Substitutions in a nanobody against ribosomal protein uL4

The target is large ribosomal subunit protein uL4 from Campylobacter curvus: MSKILVLNDKFENSGELELPASYAEVNPHNLYLYVKSYLAGMRANTAHTKSRAYVSGGGKKPWRQKGRGGARAGSTRTNVWVGGAVAFGPTNEKNYFQKVNKKQKRLALECALAQKAEAGKLFAVDSLAVESGKTKDAAKIIEALNLRDALIVKDLLDDKTLLAFRNMANCYVVDASEVNAYLVSVFSSVIVEKAVLQTITKEG

The starting binder is a nanobody of 116 residues: QLQLVESGGGLVQAGGSMRLSCAASGTIPAYIMGWHRQAPGKQRELVAKIEVIVPEYDDSVKGRFTISRDNTKNTVYLQMNSLKVEDTAVYYCAAYIFLRGDELYWGQGTQVTVSS

Modelled complex:
Amino acid sequence: MSKILVLNDKFENSGELELPASYAEVNPHNLYLYVKSYLAGMRANTAHTKSRAYVSGGGKKPWRQKGRGGARAGSTRTNVWVGGAVAFGPTNEKNYFQKVNKKQKRLALECALAQKAEAGKLFAVDSLAVESGKTKDAAKIIEALNLRDALIVKDLLDDKTLLAFRNMANCYVVDASEVNAYLVSVFSSVIVEKAVLQTITKEG
Amino acid sequence: QLQLVESGGGLVQAGGSMRLSCAASGTIPAYIMGWHRQAPGKQRELVAKIEVIVPEYDDSVKGRFTISRDNTKNTVYLQMNSLKVEDTAVYYCAAYIFLRGDELYWGQGTQVTVSS
Repeated sequence: MSKILVLNDKFENSGELELPASYAEVNPHNLYLYVKSYLAGMRANTAHTKSRAYVSGGGKKPWRQKGRGGARAGSTRTNVWVGGAVAFGPTNEKNYFQKVNKKQKRLALECALAQKAEAGKLFAVDSLAVESGKTKDAAKIIEALNLRDALIVKDLLDDKTLLAFRNMANCYVVDASEVNAYLVSVFSSVIVEKAVLQTITKEG
Repeated sequence: QLQLVESGGGLVQAGGSMRLSCAASGTIPAYIMGWHRQAPGKQRELVAKIEVIVPEYDDSVKGRFTISRDNTKNTVYLQMNSLKVEDTAVYYCAAYIFLRGDELYWGQGTQVTVSS
């Protein structure tokens, strides 16, 4: 049974909610396919990425090695291997991206949320606001819950809360339109405002 | 900062099995985790990686090794079956963190020795 841990305004456990039972019945292959497609899309659109992950594909090359192309055979002296392929995605890997429709996105999100709930890492709160805008206050919330890292999903993003979390290396804040199964899968825990959770579960 | 701690290595007979574990200690989400190995006198090579939940393997280990991840413990596992003497190496855990550029973190390594 997939349970959501409810937090009071002091971010203390104050109850439970249940996800629809159907969420735990979604075949995890749906989540796998969605994340695979999402990662392929990230490689195609490197202009919007903050970090440069290893590019999958391009033969049996290992992960990015120390010394980049310098330690490899001289065939990569043109920088195409090091700069172009990494910076803007693989130039020779076209259309591995598979289209994912609305239903597949929804099923993937349902599965990802159910997995978080099964792990006891899906939390619901009426409002997650840091009115001071200070990072130390945002950190207290995460520390009080003893969480390694968290995806924070707000109904309405306010500037002070965004500023408070912006400098935390272990938190990422999105609104309802931005949340997806990939982000839910990246973080070990998810804290969601009840208004967003109500919207997500109503569609299921 | 992210620290990676490998465990589970040791001595095993050819044909045997072994499971390596790598726990990431710290408060930073690692979205790619994986394993490299370095045999004596050879270069470090990728064995397997898992991007979020999507695994990828070197051809030399496909069908014998399985990578898996427990994101709630920030831990990656490598199940090694049908081990061969040529699998003898120091195995290093590696991780990339979310939104931190091309920062690659390495563990200290754990020795795997496969005897005939």

The site combines target helices bearing Leu31 to Arg43 and Tyr182 to Val186 with the strand residue Tyr172 and loop residues such as Arg148, Ala169, Asn170 and Phe187. Of the binder's three variable loops, CDR1 meets the target loops, CDR2 lies against the helices, and CDR3 reaches Tyr172 and its surroundings. Numbering runs sequentially along each chain and follows no antibody scheme. All structures and outcomes here are computed, not measured.

The first candidate changes binder lysine 49 to tyrosine and glutamate 56 to glutamine, and its predicted association with the target is probably disfavored relative to the start. Neither original CDR2 residue has a stable partner. In a shifted pose, Tyr49 rests on target Phe88 and Thr91, Gln56 grazes Thr91 and Glu93, and binder Asn71 loses its backbone hydrogen bond to target Arg148. The new contacts may not repay that disturbance, and neither substitution is kept.

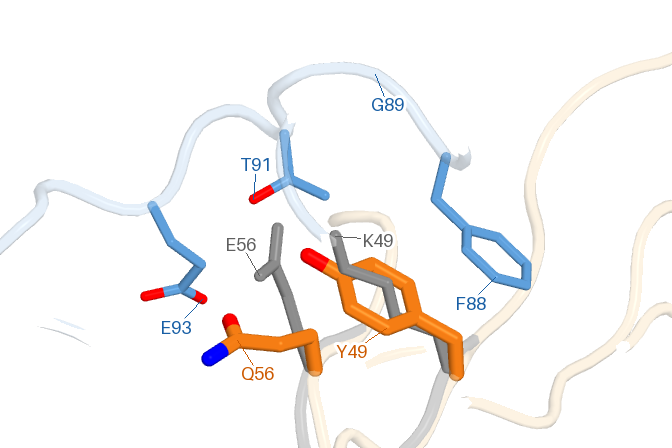
Lysine 49 to tyrosine and glutamate 56 to glutamine, with the old binder laid onto the new pose, old side chains gray, new ones orange, and target Phe88, Thr91 and Glu93 blue. Only one of the repeated predictions is pictured each time, with dashes for its possible hydrogen bonds; a bond that most other predictions lack is treated as absent in the text.

With glycine 101 changed to proline, the binder is predicted to hold the target about as firmly as before. Gly101 has no lasting contact, whereas Pro101 lies against target Trp63, Ala85, Val86 and Phe88. The binder also moves, and its Asn71 loses a hydrogen bond to the backbone of target Ser185. Gains and losses may cancel, and the starting design stays.

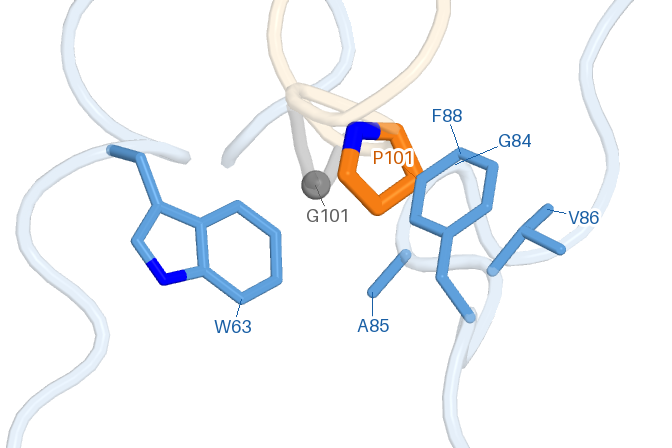
Glycine 101 to proline, with target Trp63, Ala85, Val86 and Phe88.

For the candidate changing leucine 99 to phenylalanine and aspartate 102 to glutamine, computed binding is roughly level with the start. Either residue at 99 touches target Tyr172. Unlike the unengaged aspartate, Gln102 hydrogen bonds to the backbone of target Gly59 and Lys61 in an altered pose. Such bonds may do little more than replace bonds to water. The pair is set aside.

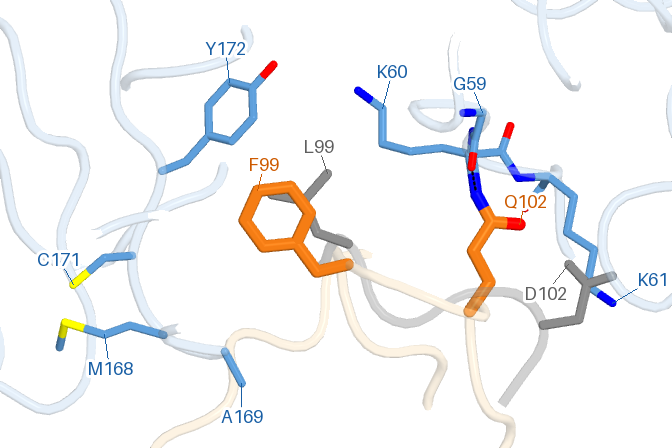
Leucine 99 to phenylalanine and aspartate 102 to glutamine, with target Gly59, Lys60, Lys61 and Tyr172.

For the binder carrying leucine 99 to phenylalanine alone, predicted association is on par with the start. The pose changes, and Phe99 keeps target Tyr172 while adding Trp63, Gln65 and Ala169 through Cys171. The wider footprint brings no evident benefit, so leucine stays.

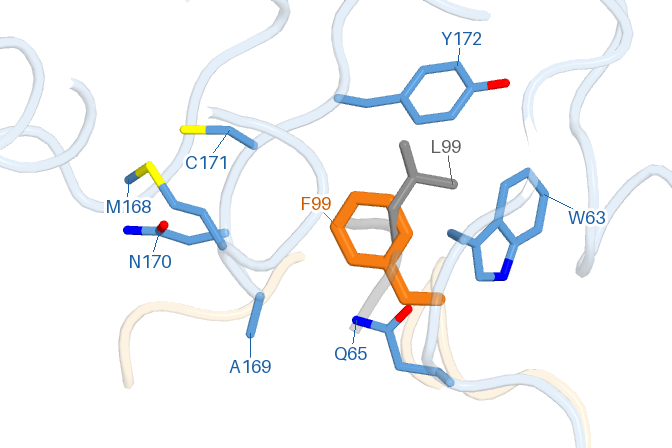
Leucine 99 to phenylalanine, with target Trp63, Gln65, Ala169 and Tyr172.

With valine 52 changed to phenylalanine, the binder is predicted to hold the target far less firmly. Val52 nestles among target Val35, Tyr182, Ser185 and Val186, bridging the helices. The phenylalanine candidate has no reliable placement, so its contacts cannot be read. A space suited to valine is probably too tight for an aromatic ring, and valine is retained.

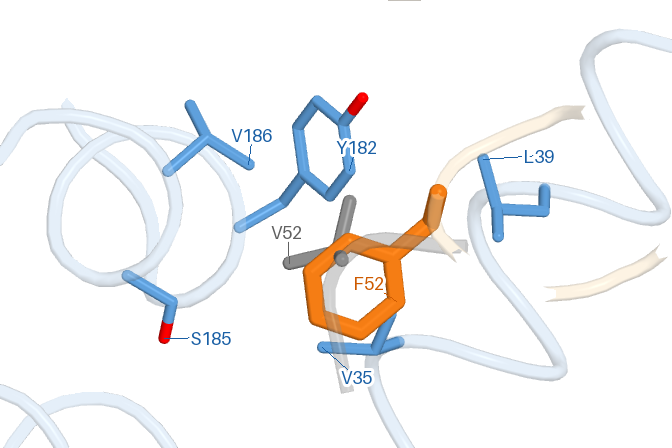
Valine 52 to phenylalanine, with target Val35, Tyr182, Ser185 and Val186.

Changing phenylalanine 98 to serine gives a loss in computed binding relative to the start. In CDR3, Phe98 sits against target Tyr172, Tyr182, Val186 and Phe187, a largely aromatic patch. Ser98 instead meets target Trp81 and Val82 as the binder moves. A small polar side chain presumably cannot cover the patch as the ring does, and the substitution is dropped.

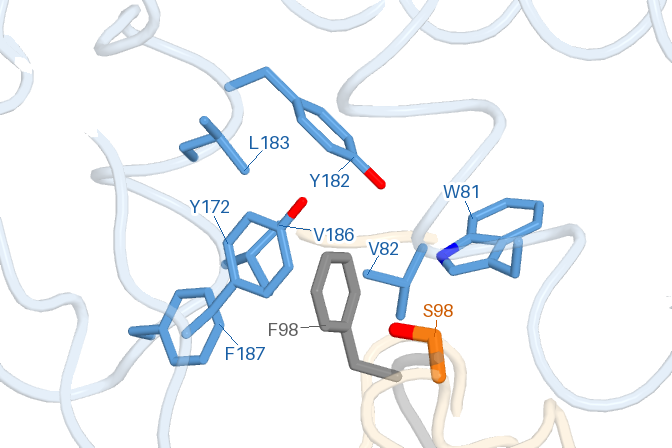
Phenylalanine 98 to serine, with target Trp81, Val82, Tyr172, Tyr182 and Phe187.

For the binder carrying isoleucine 28 to serine and isoleucine 32 to glutamate, predicted association is favored over the start. In CDR1, Ile28 leans on target Ala169, whereas Ser28 hydrogen bonds to that residue's backbone in a shifted pose. Position 32 has no consistent partner before or after. The new bond could help, as could an indirect effect of Glu32, but their contributions cannot be separated. This candidate becomes the best design so far.

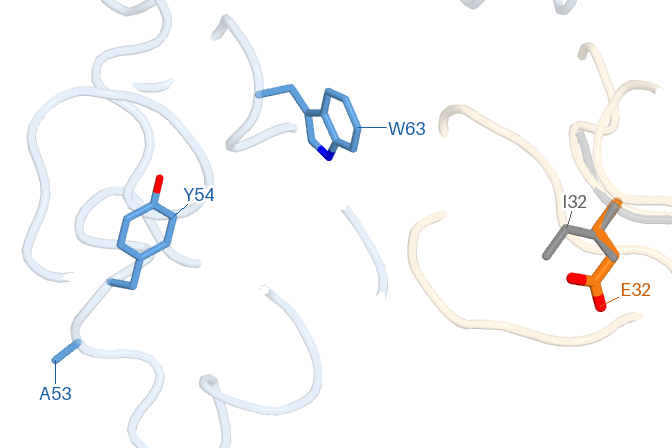
Isoleucine 32 to glutamate, with target Ala53, Tyr54 and Trp63.

With serine 28 then changed to glutamine, the binder is expected to hold the target slightly more firmly. Gln28 trades the hydrogen bond for packing against target Ala169, and the pose adjusts so that binder Leu99 regains a contact with target Tyr172 lost in the previous step. That recovery may account for the small gain. Gln28 is carried forward alongside Glu32.

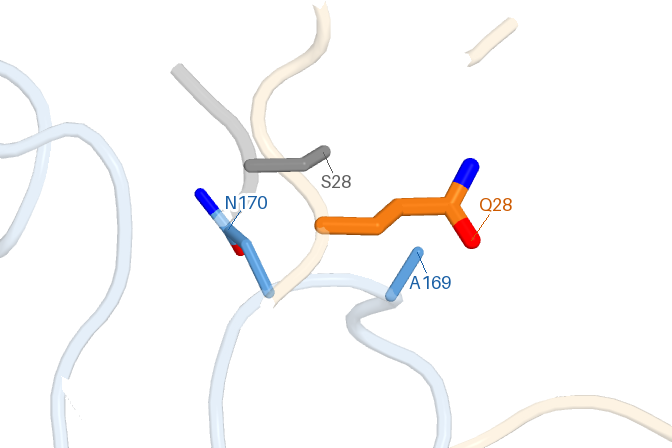
Serine 28 to glutamine, with target Ala169 and Asn170.

For isoleucine 97 to proline, the result is a loss in predicted binding relative to the best design so far. Neither residue engages the target steadily, but the pose moves and contacts around target Arg148 and Asn170 rearrange. Proline restricts the backbone and removes an amide hydrogen, which might distort CDR3 just before binder Phe98. Isoleucine stays.

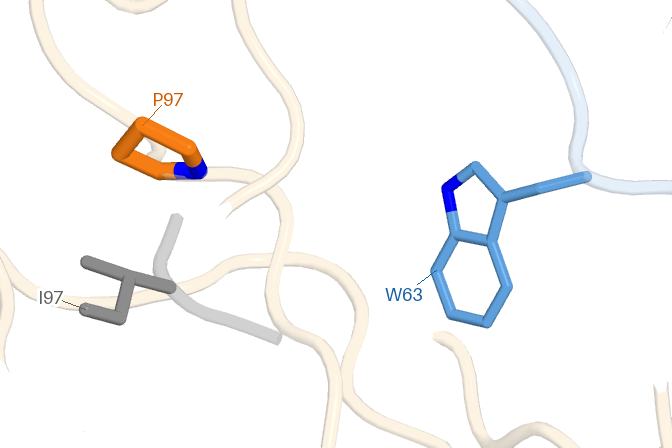
Isoleucine 97 to proline, with target Trp63.

For the candidate carrying glutamine 28 to phenylalanine and arginine 100 to valine, modelled association is disfavored relative to the best design so far. Phe28 still touches target Ala169, and position 100 has no regular partner in either form. As the binder shifts, its Thr27 leaves target Asn170 and its Leu99 leaves target Tyr172. Either substitution could be responsible, and neither is kept.

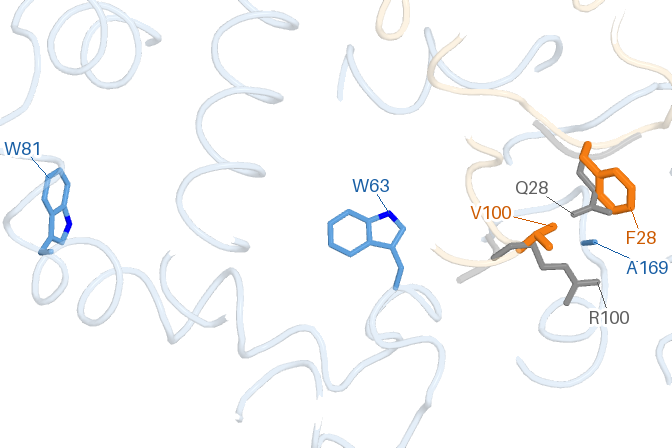
Glutamine 28 to phenylalanine and arginine 100 to valine, with target Trp63, Trp81 and Ala169.

With tyrosine 96 changed to serine, the binder is predicted to hold the target far more firmly. Tyr96 hydrogen bonds to target Tyr54 in the starting design, but by this stage it has no stable contact, and Ser96 has none either. In the new pose, binder Tyr31 reaches target Leu39, binder Asn71 gains a hydrogen bond to Arg148, and binder Phe98 exchanges Leu183 for Tyr182. Removing a bulky, unengaged ring may let the rest of the interface settle. Ser96 joins Gln28 and Glu32 in the best design so far.

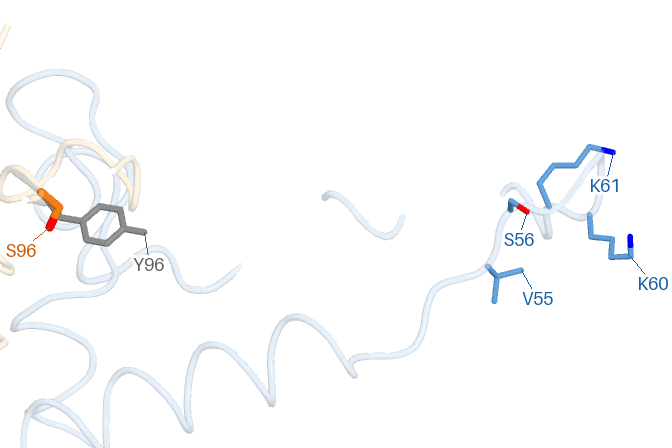
Tyrosine 96 to serine, with target Val55, Ser56, Lys60 and Lys61.

Changing alanine 30 to isoleucine and valine 52 to isoleucine produces a large loss in computed binding. Position 30 only brushes target Val186 either way, and Ile52 keeps valine's partners. Elsewhere, binder Tyr31 loses target Leu39, binder Ile53 loses Val35, and binder Asn71 loses its bond to Ser185. Crowding at 52 would agree with the phenylalanine result, although Ile30 may share the blame. Both substitutions are dropped.

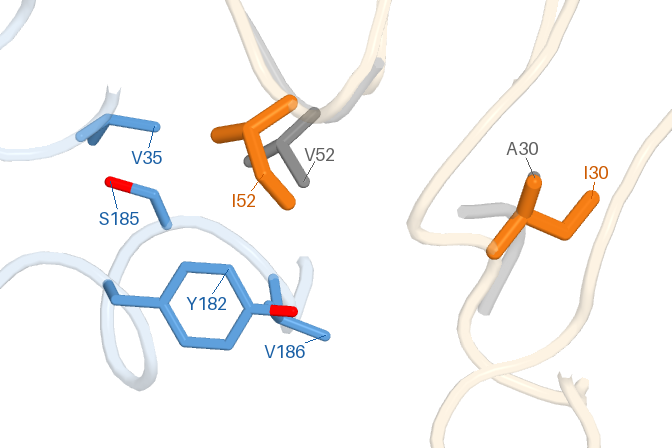
Alanine 30 to isoleucine and valine 52 to isoleucine, with target Val35, Tyr182, Ser185 and Val186.

For the binder carrying threonine 27 to tryptophan and glycine 101 to isoleucine, predicted association is weaker than for the best design so far. Thr27 lies against target Arg148 and Asn170, while Trp27 meets Leu147 and Arg148. Ile101 adds only a glancing touch on target Met42. Binder Asn71 loses hydrogen bonds to the backbone of target Ser185 and Val186, a plausible cost that cannot be assigned to either substitution alone. Neither is retained.

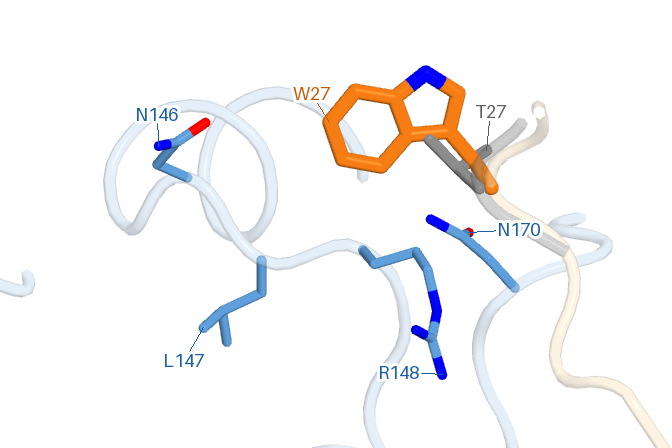
Threonine 27 to tryptophan, with target Leu147, Arg148 and Asn170.

With leucine 99 changed to phenylalanine, now in the design containing Ser96, the binder is expected to hold the target about as firmly. Leu99 touches target Ala87 and Tyr172. Phe99 keeps Tyr172, spreads onto residues including Trp81 and Phe187, and forms backbone hydrogen bonds with Gly59 and Lys60. Its neighbor Phe98 loses target Tyr172, which may offset these additions. Leucine again stays.

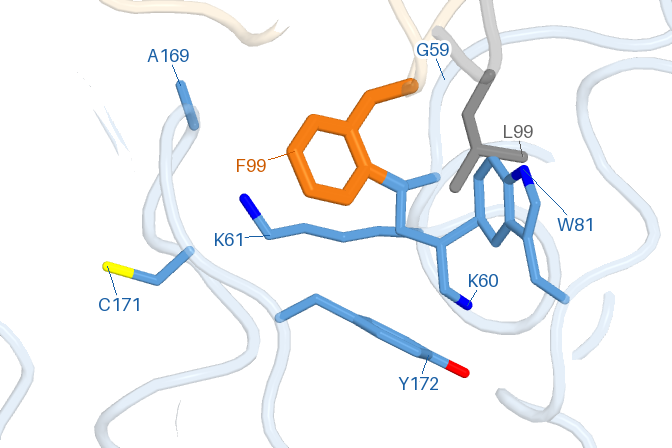
Leucine 99 to phenylalanine, with target Gly59, Lys60, Trp81 and Tyr172.

Combining isoleucine 53 to methionine with leucine 99 to phenylalanine gives a large loss in predicted binding. Met53 keeps isoleucine's partners, target Leu31 and Val35, and Phe99 still meets Tyr172. However, the pose changes, binder Glu51 loses its salt bridge to target Arg43, and binder Val52 loses Val186. Since Phe99 alone is about neutral in this design, methionine is the likely cause, by itself or in combination. Its longer, flexible chain may seat CDR2 less well than branched isoleucine does. The pair is discarded.

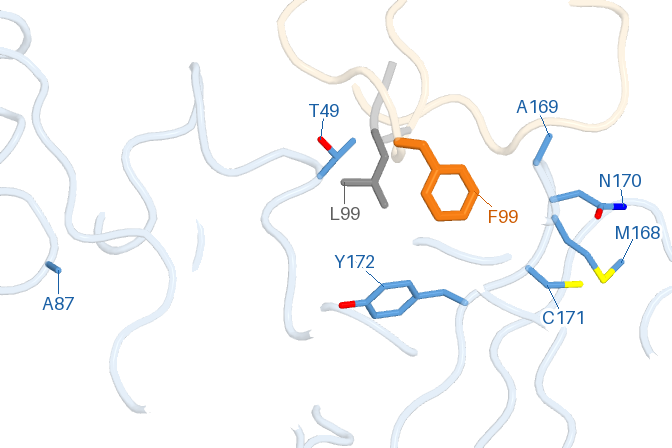
Leucine 99 to phenylalanine, with target Thr49, Ala87, Ala169 and Tyr172.

For the candidate carrying glutamine 28 to phenylalanine and alanine 30 to tryptophan, computed association is disfavored relative to the best design so far. The larger side chains find no new partners: position 28 still rests on target Ala169, and position 30 still skims Val186. Binder Thr27 loses target Asn170, and binder Asn71 loses its bond to Ser185. Added bulk may disturb CDR1, though neither substitution is tested alone, and neither is kept.

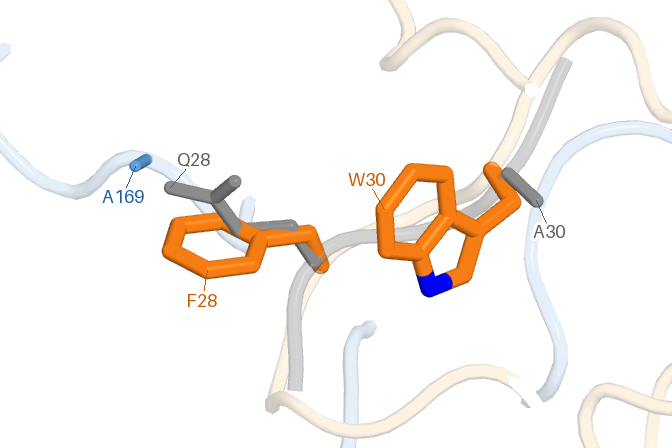
Glutamine 28 to phenylalanine and alanine 30 to tryptophan, with target Ala169.

The best design overall differs from the start by isoleucine 28 to glutamine, isoleucine 32 to glutamate and tyrosine 96 to serine. Its predicted binding is far better than that of the start, and its interface is modelled with confidence.

Its sequence is: QLQLVESGGGLVQAGGSMRLSCAASGTQPAYEMGWHRQAPGKQRELVAKIEVIVPEYDDSVKGRFTISRDNTKNTVYLQMNSLKVEDTAVYYCAASIFLRGDELYWGQGTQVTVSS

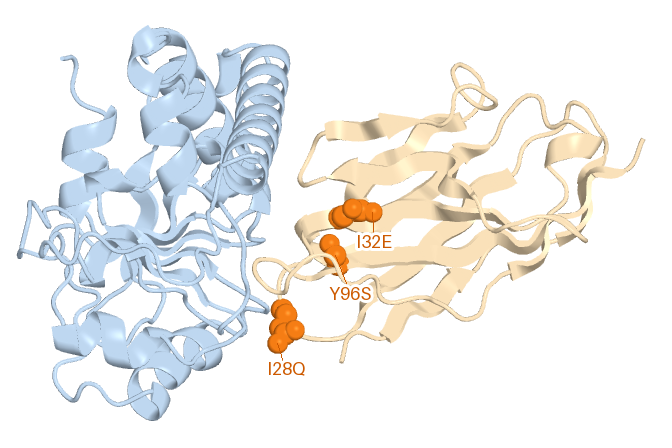
The whole final complex, with the target pale blue, the binder pale orange, and the side chains that differ from the start as orange spheres.

Against this target, the predictions favor compact, branched hydrophobic side chains in CDR2. Binder Val52 fits between target Val35 and the Tyr182 helix, and binder Ile53 covers Leu31 and Val35. In CDR3 they favor aromatic Phe98 over a small polar residue on the patch formed by target Tyr172, Tyr182, Val186 and Phe187. Binder Val54 adds helix packing, Glu51 pairs with target Arg43, and framework Asn71 hydrogen bonds to target Arg148 and the backbone from Ser185 to Phe187. These three binder residues are never varied, so their importance is inferred from contacts.

Around that core, the predictions favor a small serine over tyrosine at binder position 96, and polar residues at 28 and 32 taken together, with glutamine slightly ahead of serine at 28. Position 99 accepts leucine or phenylalanine. They argue against enlarging position 52, methionine at 53 and proline at 97, and, on the weaker evidence of paired substitutions, against bulky residues at 27, 28 and 30. Extra contacts from positions 99, 101 and 102 bring no predicted gain, so a substitution is best judged by how it leaves the whole interface seated.